The starting design is an 86-residue helical minibinder that lies against a YhbY family RNA-binding protein from Spirochaetales.

Target sequence: MEYTSKQRAYLRSEAQELPAIVMVGKEGLTDSVVTALKEAIDHHELVKVKFQAFKEDVREISFSLAEKADCDLISTTGFTAVFFKQKEKKEERKYNI

Starting design: NSLRRIERRLRRAERLFGSRRFRRALRRLQRAVRRSPEFRRLGTFGLLDDFISDTLAEEDPGESRSARALLRVIRRMLRRILRRAQ

Co-folded model of the target and the binder:
Amino acid sequence: MEYTSKQRAYLRSEAQELPAIVMVGKEGLTDSVVTALKEAIDHHELVKVKFQAFKEDVREISFSLAEKADCDLISTTGFTAVFFKQKEKKEERKYNI
Amino acid sequence: NSLRRIERRLRRAERLFGSRRFRRALRRLQRAVRRSPEFRRLGTFGLLDDFISDTLAEEDPGESRSARALLRVIRRMLRRILRRAQ
Repeated sequence: MEYTSKQRAYLRSEAQELPAIVMVGKEGLTDSVVTALKEAIDHHELVKVKFQAFKEDVREISFSLAEKADCDLISTTGFTAVFFKQKEKKEERKYNI
Repeated sequence: NSLRRIERRLRRAERLFGSRRFRRALRRLQRAVRRSPEFRRLGTFGLLDDFISDTLAEEDPGESRSARALLRVIRRMLRRILRRAQ
């Protein structure tokens, strides 16, 4: 899905307040992390992920993680990445973009 | 057509990784990606373009872990786009 500059900035701003509820550890991109992100996205739509290592690999892993979890990568900054997928049912959506 | 151009430019950048010619190959790949409706339609297009620009700004992109990672990312995105076209 294509996002406008305003939409991307809005989601990034909203994400600043969020705790990271998904962690990528020393094992890197695992099926467990993919499953955790899928479930978090399903509940929250907008999810912050924290990397405990591999700063130089954050972008590559984040792109792969978005692919595997079927969601959209919104930003990467330092050791964090922000992911988003809007719920299909409009009445359940927390973020209307 | 545009995807075939991206494939060719990606193959060239992969071959030239580690050489001083890599920067120009990557720059040409970026132009092809920017002109692709399929890539521009991706929600991650802006982040991809930033990743390419940041890599091009490095002193020695042909020696960079970031550049190697970037090529893998573009290869995977291209494979997914081509798979959908089938």

The binder engages through its fourth and fifth helices and the loop preceding them. Its Thr44, Leu48, Phe51 and Val73 gather around target Phe63, while its Leu47 rests on target Leu73, Ile74 and Ser75. Around this patch, the backbone of binder Gly43 hydrogen-bonds to target Met1 and Arg8, binder Asp54 pairs with target Arg59, and arginines of the fifth helix meet target Glu56, Asp57, Glu60 and Glu67. All structures and binding effects described here are computed estimates that await experimental confirmation.

Each variant is built on and compared with the reference, the best design up to that point.

## Arg80Lys

The first variant carries Arg80Lys, and its predicted affinity is maintained. Binder Arg80 lies against target Glu67 and forms a salt bridge with it, whereas lysine only grazes that residue. Binder Leu47 and Leu48 also lose some packing. The salt bridge therefore appears dispensable, and the starting design remains the reference.

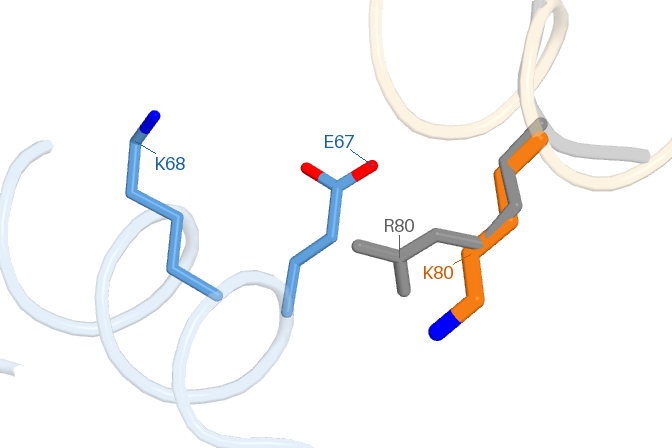
Arg80Lys is shown near target Glu67 and Lys68, with the old side chain gray, the new one orange and target residues blue. Only one of the repeated predictions is pictured each time, with dashes for its possible hydrogen bonds; a bond that most other predictions lack is treated as absent in the text.

## Thr44Asp + Ile81Leu

The Thr44Asp + Ile81Leu variant is predicted to bind the target better. In the binder's loop, Thr44 touches target Phe63 and Leu73, while aspartate keeps only the Phe63 contact. Binder position 81 has no lasting contact with either side chain. The contacts do not explain the gain, and neither replacement can be credited alone. Both pass into the new reference.

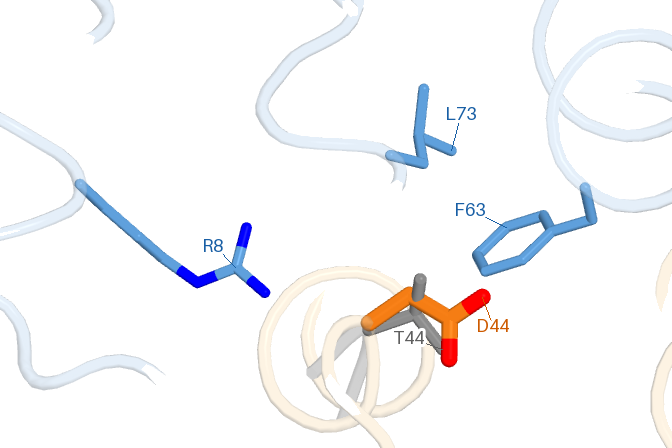
Thr44Asp is shown with target Arg8, Phe63 and Leu73.

## Phe51Gln + Val73Leu

For Phe51Gln + Val73Leu, the prediction is greatly reduced binding. In the reference, binder Phe51 lies against target Arg59 and Phe63, and binder Val73 against target Glu60 and Phe63. The variant cannot be placed reliably on the target. Loss of the aromatic ring, crowding by leucine or both may be responsible, and the reference stands.

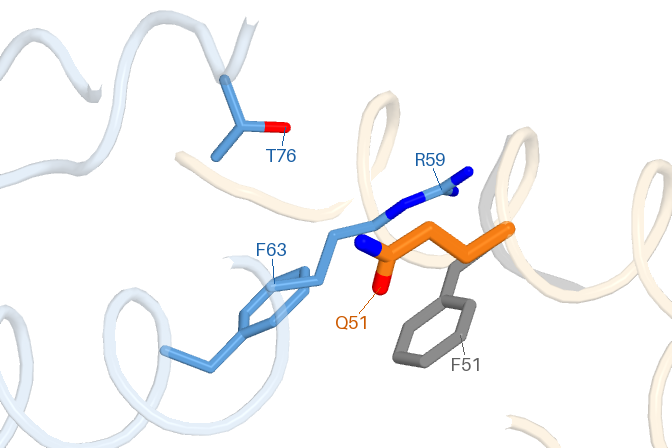
Phe51Gln is overlaid on the reference pose, beside target Arg59, Phe63 and Thr76.

## Gly43Lys

Gly43Lys sharply lowers the modelled affinity. Lysine touches target Met1 and forms a salt bridge with target Asp72, but the binder's backbone hydrogen bonds to target Met1 and Arg8 disappear, as does the contact of binder Leu48 with target Phe63. Glycine probably permits a close backbone approach that new charge pairs cannot make up for, and it is retained.

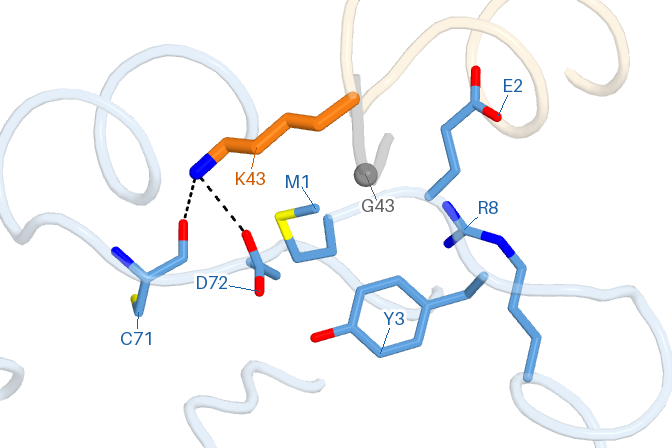
Gly43Lys is shown among target residues including Met1, Arg8 and Asp72.

## Phe51Asp + Asp54Ile

With Phe51Asp + Asp54Ile in place, predicted binding falls steeply. No dependable bound arrangement emerges. One replacement puts a charge where the binder's ring meets target Arg59 and Phe63, and the other removes the carboxylate that pairs with that arginine. Either could cause the loss, and neither is kept.

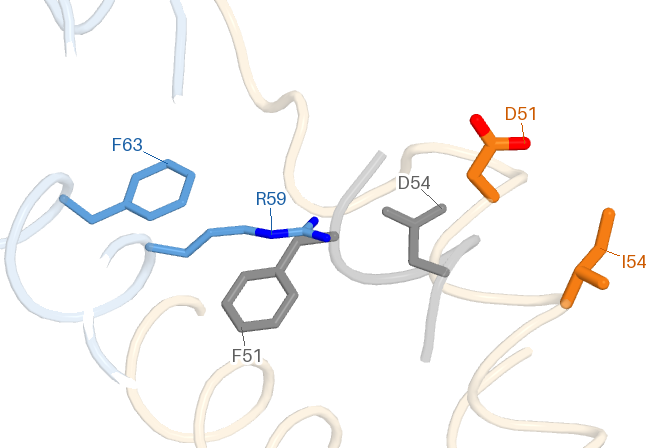
Phe51Asp + Asp54Ile is overlaid on the reference pose, beside target Arg59 and Phe63.

## Asp44Met + Met77Trp

Given Asp44Met + Met77Trp, affinity is expected to decrease greatly. Binder Asp44 and Met77 both touch target Phe63 in the reference. Larger side chains may overfill the space around that ring, although the variant's placement is too uncertain to show this. The reference is unchanged.

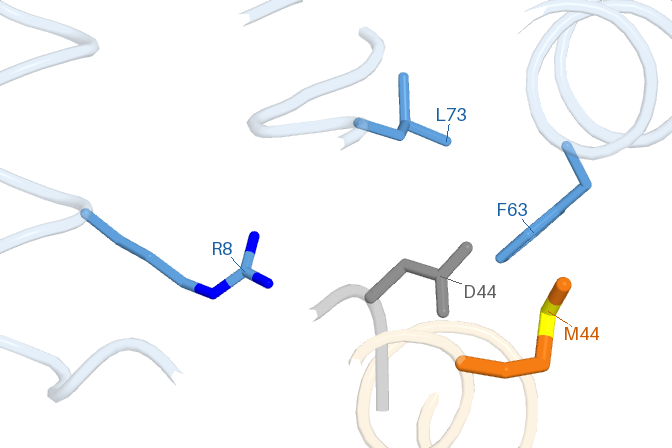
Asp44Met is superimposed on the reference pose, with target Arg8, Phe63 and Leu73.

## Glu63Arg + Ser66Ala

This variant introduces Glu63Arg + Ser66Ala, and computed affinity is essentially maintained. Binder Glu63 sits in a loop and Ser66 early in the fifth helix. Neither position engages the target consistently before or after, which plausibly explains the tolerance. The pair is not carried forward.

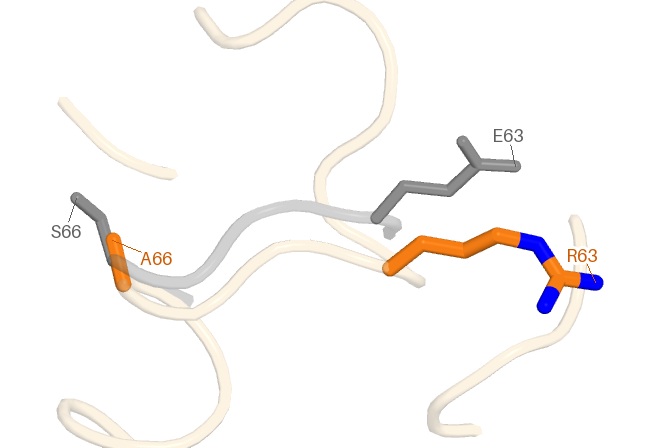
Glu63Arg + Ser66Ala is shown, with no target residue near enough to draw.

## Arg84Ala

The Arg84Ala variant is predicted to bind about as well as the reference. Near the end of the binder's fifth helix, neither arginine nor alanine holds a contact with the target, so the charge seems to contribute little. The reference keeps its arginine.

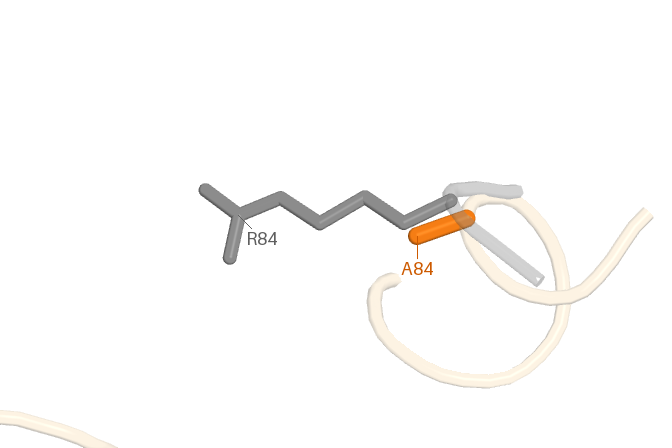
Arg84Ala is shown without target residues, none being close enough.

## Phe51Tyr + Val73Phe

For Phe51Tyr + Val73Phe, the prediction is much weaker binding. The original binder residues both touch target Phe63, and the variant finds no well-defined position. An added hydroxyl at one site and a bulky ring at the other may disturb a close fit, but their effects cannot be separated. Both are set aside.

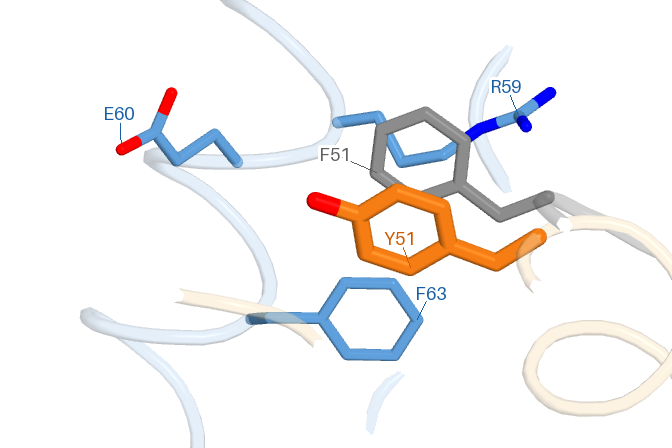
Phe51Tyr is shown with target Arg59, Glu60 and Phe63.

## Glu7Arg

Glu7Arg leaves the modelled affinity about unchanged. This charge reversal lies in the binder's first helix, outside the interface, and neither side chain has a stable partner on the target. It is not adopted.

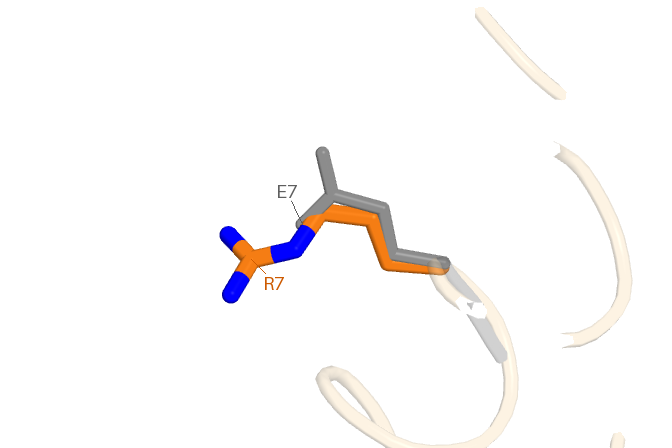
Glu7Arg is shown, with the target too distant to draw.

## Glu59Arg

With Glu59Arg in place, predicted binding stays level. This binder loop position makes no persistent target contact as glutamate or arginine. Although the target site has several acidic residues, extra positive charge without a direct partner appears to offer little, and the reference stands.

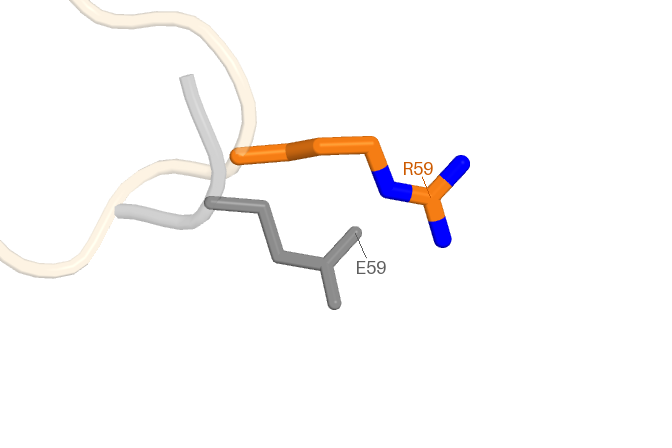
Binder Glu59Arg is shown, with no target residue within drawing range.

## Leu48Ile

Following Leu48Ile, affinity is expected to drop substantially. Isoleucine still touches target Phe63, and binder Leu47 gains a contact with target Arg8. However, binder Met77 loses target Phe63, and binder Arg80 loses both its packing and its salt bridge with target Glu67. Branching nearer the backbone may shift how the two helices sit together on the target. Leucine is retained.

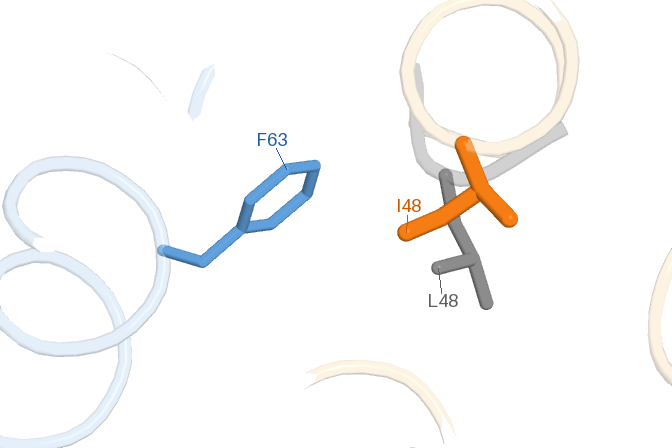
Leu48Ile is shown beside target Phe63.

## Val73Arg

This variant carries Val73Arg, and its predicted affinity is greatly worsened. Binder Val73 fits against target Glu60 and Phe63, whereas the arginine variant yields no trustworthy complex. Despite the nearby glutamate, a long, charged side chain probably suits this compact packing site poorly. The reference keeps valine.

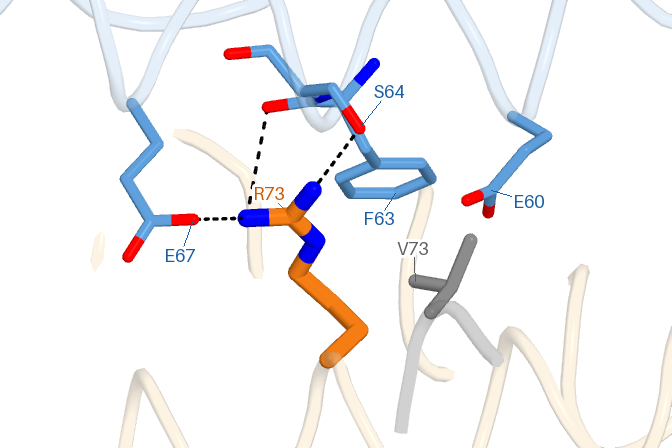
Val73Arg is shown with target Glu60, Phe63, Ser64 and Glu67.

## Leu47Ala

The Leu47Ala variant is predicted to bind the target far better. Binder Leu47 contacts target Phe63, Leu73, Ile74 and Ser75, and alanine keeps only Phe63 and Leu73. Meanwhile, binder Asp44 comes to rest on target Leu73, and binder Asp50 gains a salt bridge with target Arg8. The smaller side chain may let the fourth helix and adjoining loop settle closer, so that its neighbours gain more than it gives up. This variant becomes the reference.

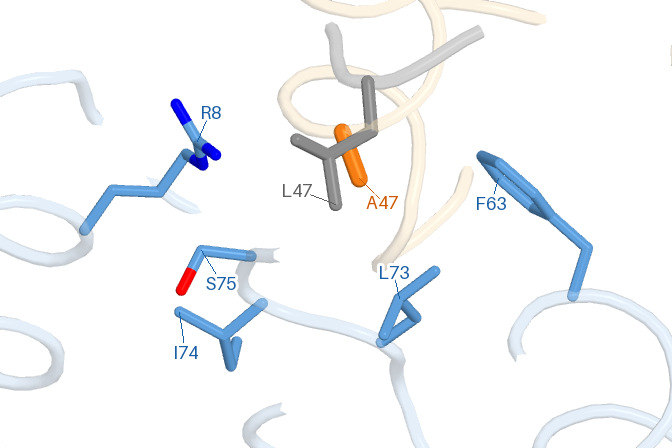
Leu47Ala is shown with target Arg8, Phe63, Leu73, Ile74 and Ser75.

## Phe51Gln

For Phe51Gln alone, the prediction is a large reduction in binding. Glutamine still reaches target Arg59 and Phe63 and adds a hydrogen bond to target Thr76, while binder Asp54 loses its packing against target Arg59. A polar amide apparently cannot substitute for the broad aromatic face. This replacement could suffice to explain the earlier Phe51Gln + Val73Leu result, leaving the effect of Val73Leu unresolved. Phenylalanine stays.

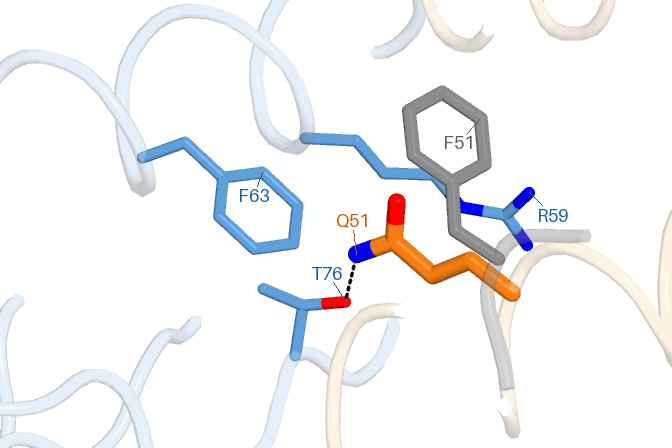
Phe51Gln is shown with target Arg59, Phe63 and Thr76.

## Arg65Val + Met77Ile

Arg65Val + Met77Ile keeps computed affinity roughly unchanged. Binder Arg65 forms salt bridges with target Glu56 and Asp57, whereas valine merely brushes Glu56. Binder Ile77 scarcely reaches target Phe63, which methionine lies against, and binder Phe51 loses its contact with that ring. Binder Arg76 also approaches the like-charged target Lys68. The contacts do not explain why these changes cost so little, and the pair is not adopted.

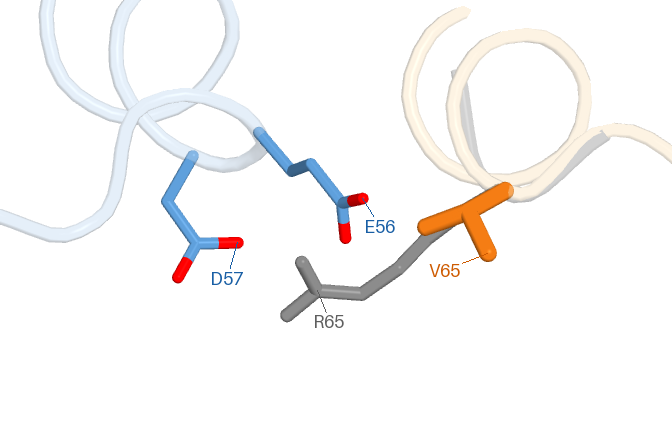
Arg65Val is shown with target Glu56 and Asp57.

## The resulting design

The best design carries Thr44Asp + Leu47Ala + Ile81Leu. It has a confidently modelled interface and is predicted to bind far better than the starting design.

Final sequence: NSLRRIERRLRRAERLFGSRRFRRALRRLQRAVRRSPEFRRLGDFGALDDFISDTLAEEDPGESRSARALLRVIRRMLRRLLRRAQ

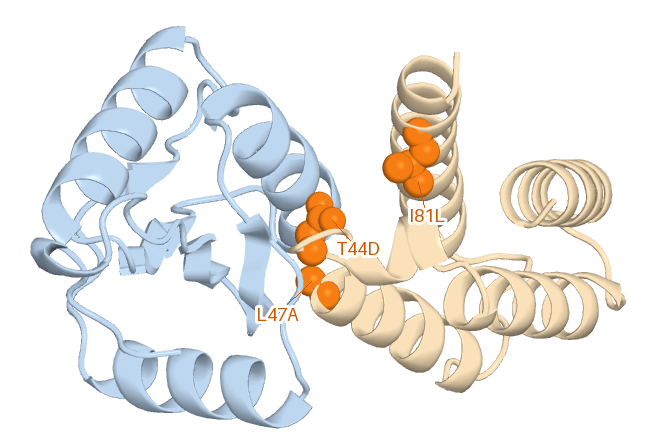
The final complex shows the target in pale blue and the binder in pale orange, with side chains that differ from the start as orange spheres.

The predictions favor a binder that fits closely around target Phe63, using aromatic Phe51, Leu48 with its particular shape, and compact, nonpolar Val73. They also favor glycine at binder position 43, whose backbone bonds to target Met1, and a small side chain at 47, with which binder Asp50 reaches target Arg8. Binder Asp44 and Leu81 are supported only as a pair.

At the margins, binder Asp54 and Arg72 complement target Arg59 and Glu60, although neither is tested alone. The salt bridges of binder Arg65 and Arg80 appear more expendable, and charge changes away from the interface bring no predicted benefit. The changes to avoid in the binder, on these predictions, are lysine at 43, isoleucine at 48, a polar substitute for the ring at 51, arginine at 73, and combinations that add bulk around target Phe63.